# Designing an antibody Fv against an anti-sigma factor antagonist

The target is the anti-sigma factor antagonist from Desulfocurvibacter africanus.

Target sequence: MDMEDRKENGRLVIRVSGRLDSATAPRFEERLMAAISGGEKRIAVNFESLEYISSAGLRVLLKAARELKTAGGGLALCCMRDYIREVFDLSGFVSIIPVVATEGEALNKIG

Starting Fv, with its heavy and light chains each numbered sequentially: VH: EVQLQESGPSLVKPSQTLSLTCSVTGDSSPYDIWSWIRKFPGNKLEYMGYILYDGFTNYHPSLKSRISITRDTSKNQYYLQLNSVTTEDTATYYCASLYKGVWGAGTTVTVSS VL: DIVLTQSPATLSVTPGDSVSLSCRASQSVDNYLHWYQQKSHESPRLLIKYASTRLSGIPSRFSGSGSGTDFTLSINSVETEDFGMYFCQQIYSLPQTFGGGTKLEIK

This is the structural model for those sequences.
Amino acid sequence: MDMEDRKENGRLVIRVSGRLDSATAPRFEERLMAAISGGEKRIAVNFESLEYISSAGLRVLLKAARELKTAGGGLALCCMRDYIREVFDLSGFVSIIPVVATEGEALNKIG
Amino acid sequence: EVQLQESGPSLVKPSQTLSLTCSVTGDSSPYDIWSWIRKFPGNKLEYMGYILYDGFTNYHPSLKSRISITRDTSKNQYYLQLNSVTTEDTATYYCASLYKGVWGAGTTVTVSS
Amino acid sequence: DIVLTQSPATLSVTPGDSVSLSCRASQSVDNYLHWYQQKSHESPRLLIKYASTRLSGIPSRFSGSGSGTDFTLSINSVETEDFGMYFCQQIYSLPQTFGGGTKLEIK
């Protein structure tokens, strides 16, 4: 699992590639929590190159979404492949965290 | 080219556990997610829950105290257990991949003494 | 729970008629609404996902529209094989829920 990040007009964009499973989810959680502790309030996660997500990865996203909402910000997800999207659809996840097609849409959702 | 078949008893007594098996054949994917849905008399459909490919489960809140969805990946089989059944659990039970639009033929279970 | 109300409960038509089936949600589900067909003694068949995306192999006479709370399944020129039950399902929020169905029957 690899992560690349950048800032886009005061918003953090994290591109995740590879797998988010029980072995890699802790490193993703550490990055998100460090960003939030460091004052980031608006985060977009680009899943274009994500190949797999387990329940461990989902829990990290839910935790981050809750923390960002408490901080007055938000989290949005984008660009996921169809089979990855199904996990979020079945979980009712889209009512909690915006899941959108493009990075531009994600940035619009988080303000 | 993915096929689903439900199996199990057609009659279960009140207070017992209903146990059903979903057998999956054909070209399934390691990313497939399998759901259980039931259809009551009168055509009401209820989504019961699913099992994710890592074994994580999610259940309808009204059922979570009595439902268990499990799997045996070596057999490509998925199991439904519903504890403490009543006559209100009489329904046709389906396993499905909702996203792919593939459903099993369904199995009718009557709960009666 | 998000309640989906389908109307009419029964729709009697002659083959060749065009029809619209309504599904109304108790709160917004954006476009996270699917349409199914179920004929007698058959399992449900997914027709439309995400309000308007027709699945491969579904005849073009079926179309879906709407977003938010008001959704429509349209069938242009009903054919004899189209008679049966039609259900909507929301996948926006847990628990996922289905509508009560519309029976499409021959007049």
């Amino acid at each position: 699992m690899d992560m690349e990040d950048r800032k886009e007009n005061g918003r953090l964009v994290i591109r995740v590639s590879g797998r988010l499973d029980s072995a890699t989810a802790p490193r993703f959680e550490e990055r998100l929590m460090a960003a939030i502790s460091g004052g980031e309030k608006r985060i977009a996660v680009n899943f274009e190159s994500l190949e797999y997500i387990s329940s461990a990865g989902l829990r990290v996203l839910l935790k981050a979404a809750r923390e960002l909402k408490t901080a007055g910000g938000g989290l949005a997800l984008c660009c996921m492949r169809d089979y990855i999207r199904e996990v979020f659809d079945l979980s009712g996840f889209v009512s909690i965290i915006p899941v959108v097609a493009t990075e531009g849409e994600a940035l619009n959702k988080i303000g | 080219e993915v096929q689903l078949q439900e199996s199990g008893p057609s009659l279960v007594k009140p207070s017992q556990t209903l146990s059903l098996t979903c057998s999956v054949t054909g070209d399934s994917s390691p990313y497939d997610i399998w759901s259980w849905i039931r259809k009551f008399p009168g055509n009401k459909l209820e989504y019961m829950g699913y099992i994710l490919y890592d074994g994580f489960t999610n259940y309808h809140p009204s059922l979570k105290s009595r439902i268990s969805i499990t799997r045996d990946t070596s057999k490509n089989q998925y199991y439904l257990q519903l504890n403490s059944v009543t006559t209100e659990d009489t329904a046709t039970y389906y396993c499905a991949s909702l996203y792919k639009g593939v459903w099993g033929a369904g199995t009718t279970v009557t709960v009666s003494s | 729970d998000i309640v989906l109300t389908q109307s009419p409960a029964t729709l009697s038509v002659t083959p060749g008629d065009s029809v619209s089936l309504s599904c109304r949600a108790s709160q917004s589900v954006d476009n996270y609404l699917h349409w199914y067909q179920q004929k007698s003694h058959e399992s449900p068949r997914l027709l439309i996902k995400y309000a308007s995306t027709r699945l491969s192999g579904i005849p073009s006479r079926f179309s879906g529209s709407g977003s938010g709370t008001d959704f429509t399944l349209s069938i242009n020129s009903v054919e004899t094989e189209d008679f049966g039950m039609y259900f909507c399902q929301q996948i926006y929020s847990l628990p996922q829920t289905f509508g009560g169905g519309t029976k499409l029957e021959i007049k």

Nothing here is assayed; every structure and every effect on binding is a model's prediction.

## Trial 1

Q: Heavy Y50 in CDR-H2 grazes target L90 and S91, while light I91 in CDR-L3 grazes target D89, G92 and V94. Would heavy Y50E with light I91L tighten or loosen the grip on the target?

A: Loosen it greatly, the model predicts, and no reliable bound arrangement emerges. A negative charge beside target L90 may be costly, but either replacement could be responsible. The starting design remains the current lead.

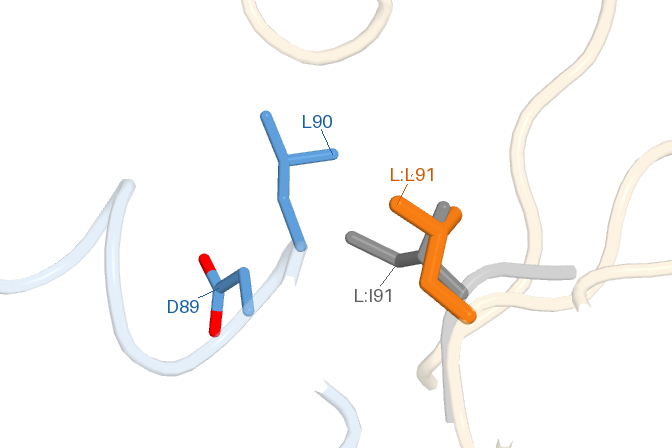
Light I91L beside target D89 and L90, with the old side chain gray, the new one orange and target residues blue. These views use one predicted model apiece and draw its polar contacts as dashes; the text follows the consensus of the predictions, so the two can differ.

## Trial 2

Q: Light I91 only just reaches target D89, G92 and V94. Evaluate light I91V: better binder, worse binder, or equivalent?

A: A worse binder by prediction, so isoleucine stays. Valine does settle against target D89, but it is a carbon smaller and may fill the space less well.

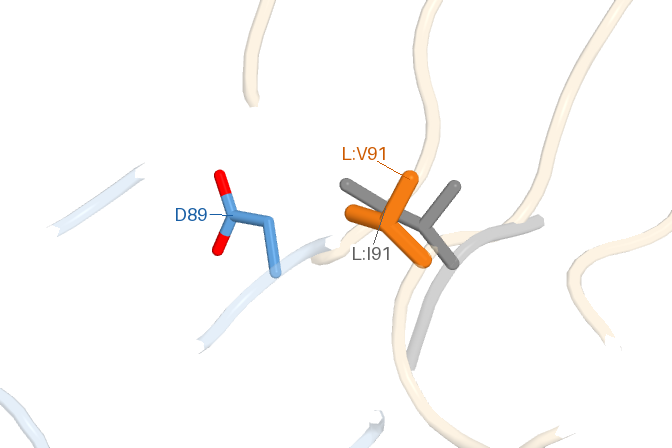
Light I91V next to target D89.

## Trial 3

Q: Light L94 in CDR-L3 rests on G92, in a target loop. After light L94F, how well does this binder bind?

A: Probably about as well as before, according to the model, and the current lead is unchanged. The ring merely brushes target L90, S91 and G92. Elsewhere, light Y32 gains a hydrogen bond to the backbone of target V99, and light Y92 bonds backbone to backbone with target S95. These gains may offset the looser packing.

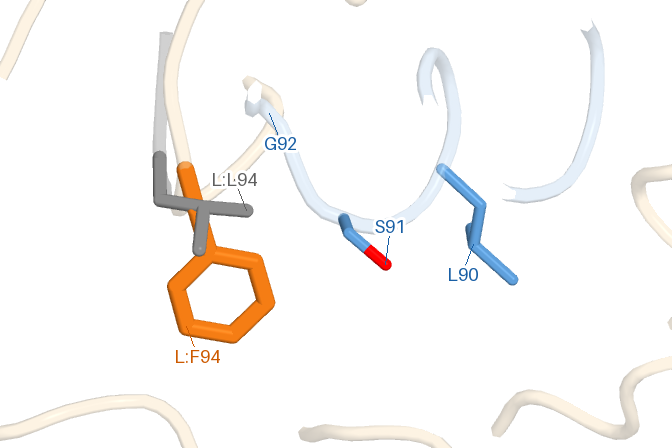
Light L94F with target L90, S91 and G92.

## Trial 4

Q: Heavy D54 in CDR-H2 lies against target S54 and S55, hydrogen bonding to both the backbone and side chain of the latter. Would heavy D54L tighten or loosen the grip?

A: The predicted grip loosens sharply, with no dependable placement on the target, so aspartate stays. Target S55 sits at the start of a helix, where exposed backbone NH groups suit a carboxylate. Leucine is similar in shape but cannot accept hydrogen bonds, which likely explains the loss.

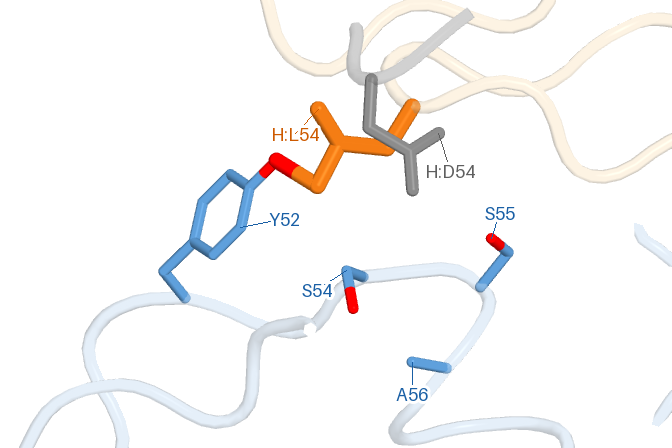
Heavy D54L near target Y52, S54, S55 and A56.

## Trial 5

Q: Light I91 still makes only glancing contact with target D89, G92 and V94. Is light I91F a better binder, a worse binder, or equivalent?

A: A better binder in the model, and it becomes the current lead. Phenylalanine presses against D89 and L90 on a target helix. Heavy Y50 also gains a hydrogen bond to the backbone of target S91, and heavy Y99 now meets target V87. Given the result with valine, a larger side chain seems to fill space left open here.

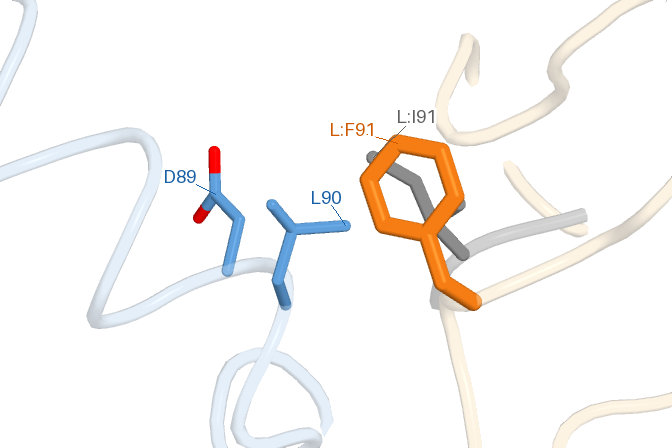
Light I91F alongside target D89 and L90.

## Trial 6

Q: Heavy L52 in CDR-H2 touches target S55, and light Q96 in CDR-L3 hydrogen bonds to the backbone of target L90. After heavy L52F and light Q96K, how well does this binder bind?

A: Probably better than before, the model suggests, and both replacements join the current lead. Heavy F52 reaches target L58 and V87 as well as S55, while light K96 preserves the backbone bond. Light L94 gains target F93, though heavy I33 loses target V87 and L90. Broader nonpolar packing or a charged hydrogen bond donor could help, but the two replacements are not tested separately.

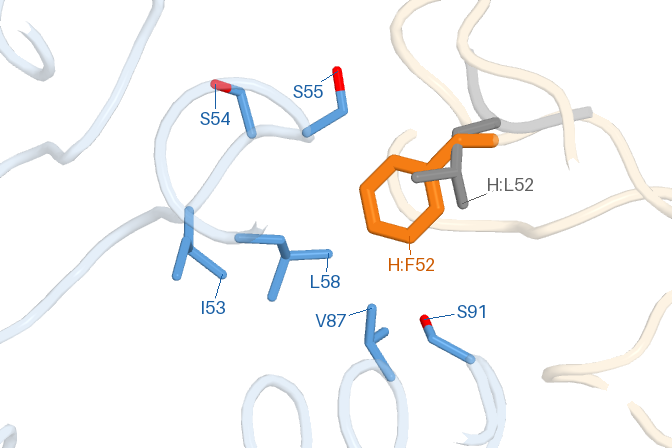
Heavy L52F among target I53, S54, S55, L58, V87 and S91.

## Trial 7

Q: Light Y32 in CDR-L1 hydrogen bonds to target R85 and lies against target D89 and V94. Light K49, in the framework, forms a salt bridge with target E86. Would light Y32D with light K49R tighten or loosen the grip?

A: Loosen it severely, by prediction. The model finds no convincing complex, and neither replacement is kept. Arginine preserves the positive charge, whereas aspartate removes a ring and brings negative charge near target D89. That makes light Y32D the likelier cause, though the pairing leaves this uncertain.

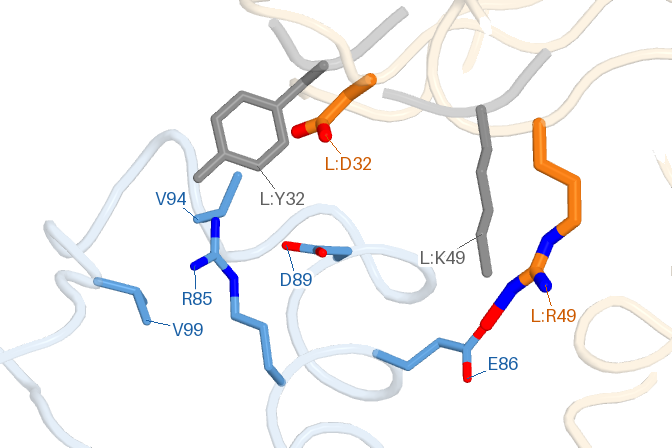
Light Y32D and light K49R with target R85, E86, D89, V94 and V99.

## Trial 8

Q: Heavy L98 in CDR-H3 skims target L90. Evaluate heavy L98D: better binder, worse binder, or equivalent?

A: A better binder, as computed, so the current lead takes on heavy D98. It sits against target L90, and heavy I33 now packs against target V87, L90 and S91, while heavy F52 releases target S55 and L58. Aspartate is an unusual partner for leucine, so the benefit may be indirect, with the heavy chain settling differently on the helix.

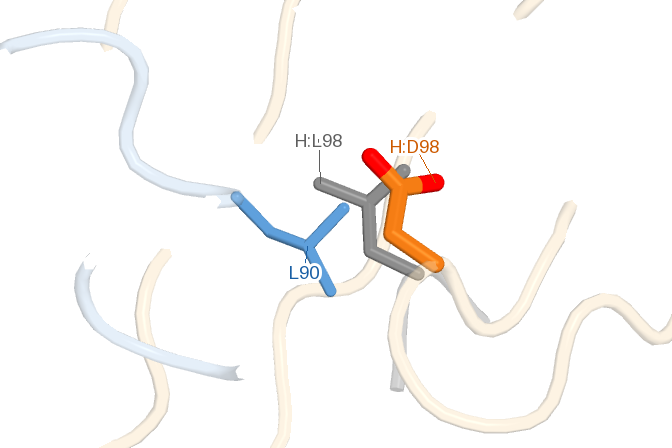
Heavy L98D beside target L90.

## Trial 9

Q: Light Y92 in CDR-L3 lies over target V94 and S95, and its backbone hydrogen bonds to that serine's backbone and side chain. After light Y92L, how well does this binder bind?

A: Probably far less well, the model indicates, so tyrosine stays. Leucine still touches target S95 but loses target V94 and the hydrogen bonds. New contacts elsewhere, including heavy F56 with target R59, do not compensate. The ring may hold the loop where its backbone can pair with the target.

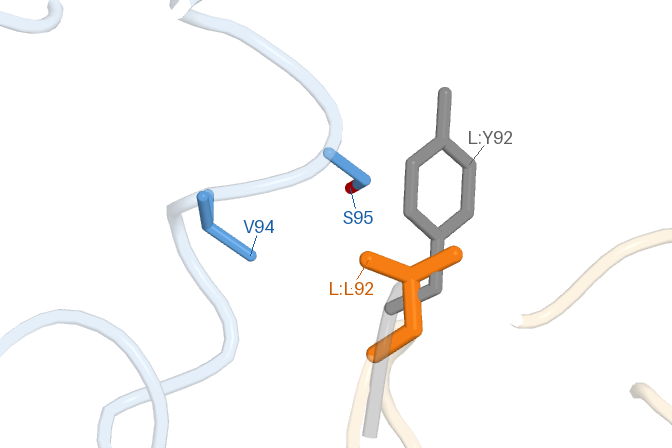
Light Y92L next to target V94 and S95.

## Trial 10

Q: Light K96 hydrogen bonds to the backbone of target L90. Would light K96L tighten or loosen the grip?

A: It is predicted to loosen, and the current lead keeps lysine. Leucine only brushes target L90 and G92, although heavy F52 regains target S55. A backbone carbonyl near the end of a helix often needs an outside donor. Glutamine and lysine can both supply one, and leucine's inability to do so is the likely cost.

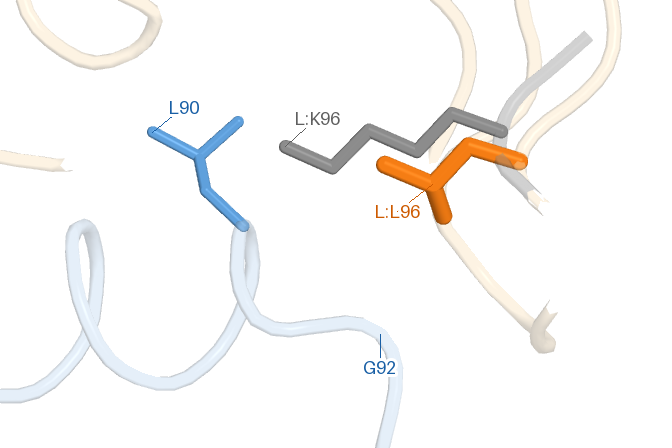
Light K96L near target L90 and G92.

## Trial 11

Q: Light Y50 in CDR-L2 rests against target E86 and D89 and hydrogen bonds to the latter. Does light Y50I make a better binder, a worse binder, or an equivalent one?

A: A worse binder in the prediction, so it is dropped. Isoleucine scarcely reaches target D89, and heavy I33 loses target S91. Heavy Y99 and light Y32 gain hydrogen bonds to target E86 and D89, respectively, but these apparently cannot replace tyrosine's reach and hydroxyl on this acidic patch.

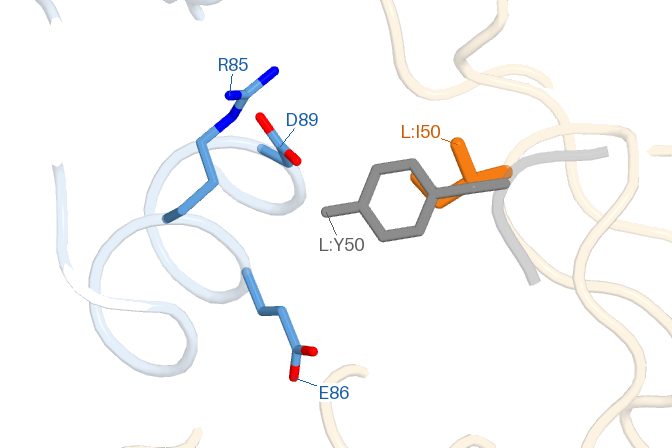
Light Y50I with target R85, E86 and D89.

## Trial 12

Q: Light Y92 covers target V94 and S95, with backbone hydrogen bonds to the serine. After light Y92Q, how well does this binder bind?

A: Probably less well than before, as modelled, and the current lead stands. Like leucine, glutamine retains only packing against target S95. Heavy F52 gains target S55 and L58, while heavy Y99 loses target V87. The penalty is milder than with leucine, but losses with both polar and nonpolar replacements suggest that tyrosine's shape matters.

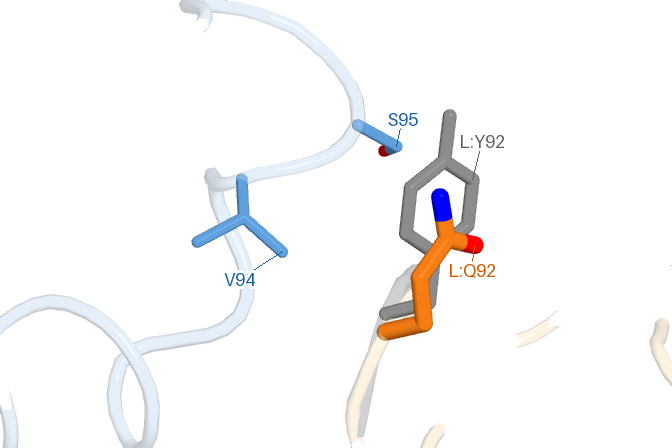
Light Y92Q beside target V94 and S95.

## Trial 13

Q: In the current lead, light Y32 sits against target D89 and V94. Would light Y32W tighten or loosen the grip?

A: Loosen it a great deal, the model predicts, so tyrosine is retained. Tryptophan touches the same target residues, and the contacts do not explain the drop. Its larger ring might fit awkwardly, but that is conjecture.

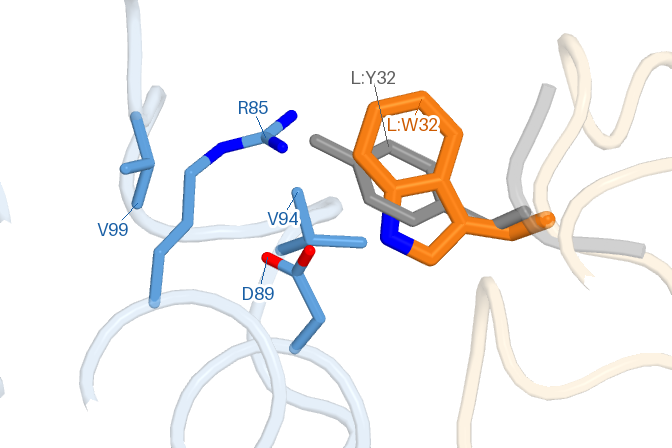
Light Y32W among target R85, D89, V94 and V99.

## Trial 14

Q: Heavy Y99 in CDR-H3 spans target Y83, E86, V87 and L90. Light Y92 contacts target V94 and is hydrogen bonded to target S95. Evaluate heavy Y99S with light Y92L: better binder, worse binder, or equivalent?

A: A much worse binder by prediction, and neither replacement carries forward. Heavy S99 just grazes target E86 and L90, as light L92 does target G92 and S95. Heavy I33 and light Y50 lose some helix contacts, while heavy F52 and F56 gain others around target S55 to R59. Light Y92L alone already causes a large predicted loss, so serine's share is unclear.

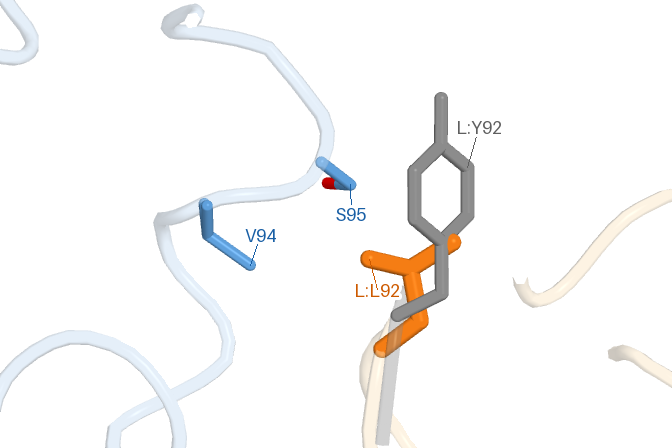
Light Y92L with target V94 and S95.

## Trial 15

Q: Heavy Y53 in CDR-H2 packs against target Y52 and V87 and hydrogen bonds to the backbone of target I53. After heavy Y53W, how well does this binder bind?

A: It is expected to bind about as well as before, so the current lead stays. Tryptophan keeps the packing and hydrogen bonds to target Y52 instead. Heavy Y31 gains target I84 and V87, and heavy F52 trades target V87 for S55. The site seems to have room for a larger aromatic.

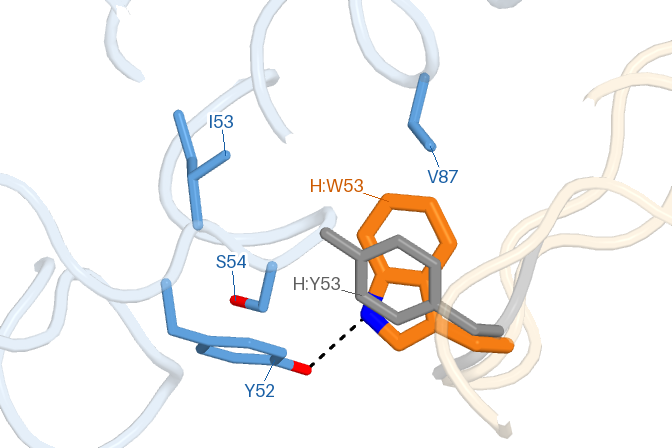
Heavy Y53W near target Y52, I53, S54 and V87.

## Trial 16

Q: Heavy Y99 lies along target Y83, E86, V87 and L90, and light K49 makes a salt bridge with target E86. Would heavy Y99H with light K49N tighten or loosen the grip?

A: The computed grip loosens, and both are discarded. Histidine hydrogen bonds to target E86 and keeps target L90, but loses target Y83 and V87. Asparagine has no consistent target contact, and light Y50 slips off target E86. Reduced packing, the missing salt bridge, or both could account for the result.

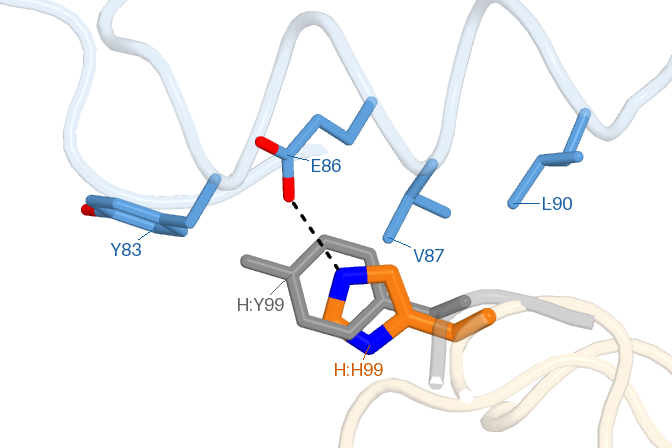
Heavy Y99H alongside target Y83, E86, V87 and L90.

## Trial 17

Q: Heavy Y53 touches target Y52 and V87 and hydrogen bonds to the backbone of target I53. Evaluate heavy Y53F: better binder, worse binder, or equivalent?

A: Roughly equivalent in the model, leaving the current lead unchanged. Phenylalanine loses the hydrogen bond but keeps the packing and adds target S54. Heavy Y31 now bonds to the backbone of target I53 and touches target V87, which heavy I33 releases. The hydroxyl appears dispensable, perhaps because heavy Y31 takes over its role.

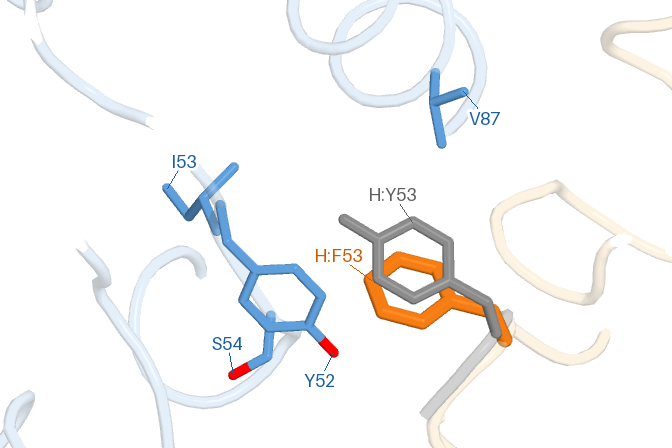
Heavy Y53F beside target Y52, I53, S54 and V87.

## The final design

The best design is the one from trial 8, carrying heavy L52F and L98D with light I91F and Q96K. It is predicted to bind far better than the starting Fv, and the model is confident of its interface.

Final sequence: VH: EVQLQESGPSLVKPSQTLSLTCSVTGDSSPYDIWSWIRKFPGNKLEYMGYIFYDGFTNYHPSLKSRISITRDTSKNQYYLQLNSVTTEDTATYYCASDYKGVWGAGTTVTVSS VL: DIVLTQSPATLSVTPGDSVSLSCRASQSVDNYLHWYQQKSHESPRLLIKYASTRLSGIPSRFSGSGSGTDFTLSINSVETEDFGMYFCQQFYSLPKTFGGGTKLEIK

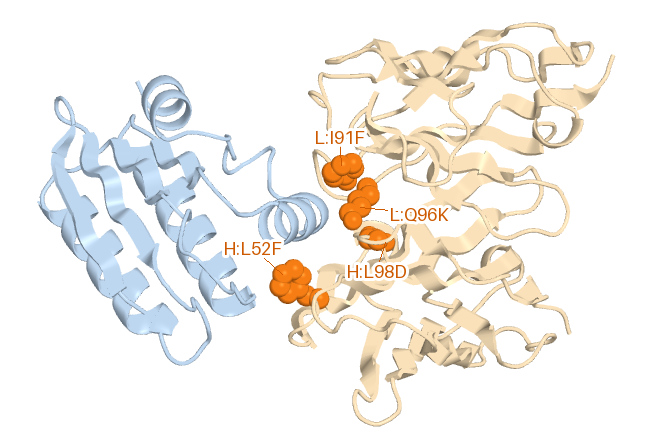
The whole final complex, with the target pale blue, the binder pale orange and side chains that differ from the start as orange spheres.

## What this target wants from a binder

The predictions favor close packing along the target helix from Y83 to S91, especially around V87 and L90. Heavy I33, F52 and Y99 and light F91 supply it. At light 91, phenylalanine does better than isoleucine, and valine worse. At heavy 98, aspartate is preferred to leucine, possibly through its effect on neighbouring contacts.

They also favor well-placed polar partners: heavy D54 as an acceptor for target S55, a donor such as lysine at light 96 for the backbone of target L90, and light Y50 for target D89. Aliphatic replacements lower predicted binding at each of these positions. Light K49 pairs with target E86, though its own contribution is never isolated.

At target V94 and S95, the predictions favor keeping light Y32 and Y92. They argue against leucine or glutamine at light 92, and against tryptophan and probably aspartate at light 32. There is more freedom at heavy 53, where tyrosine, tryptophan and phenylalanine fare alike, and at light 94, which accepts leucine or phenylalanine.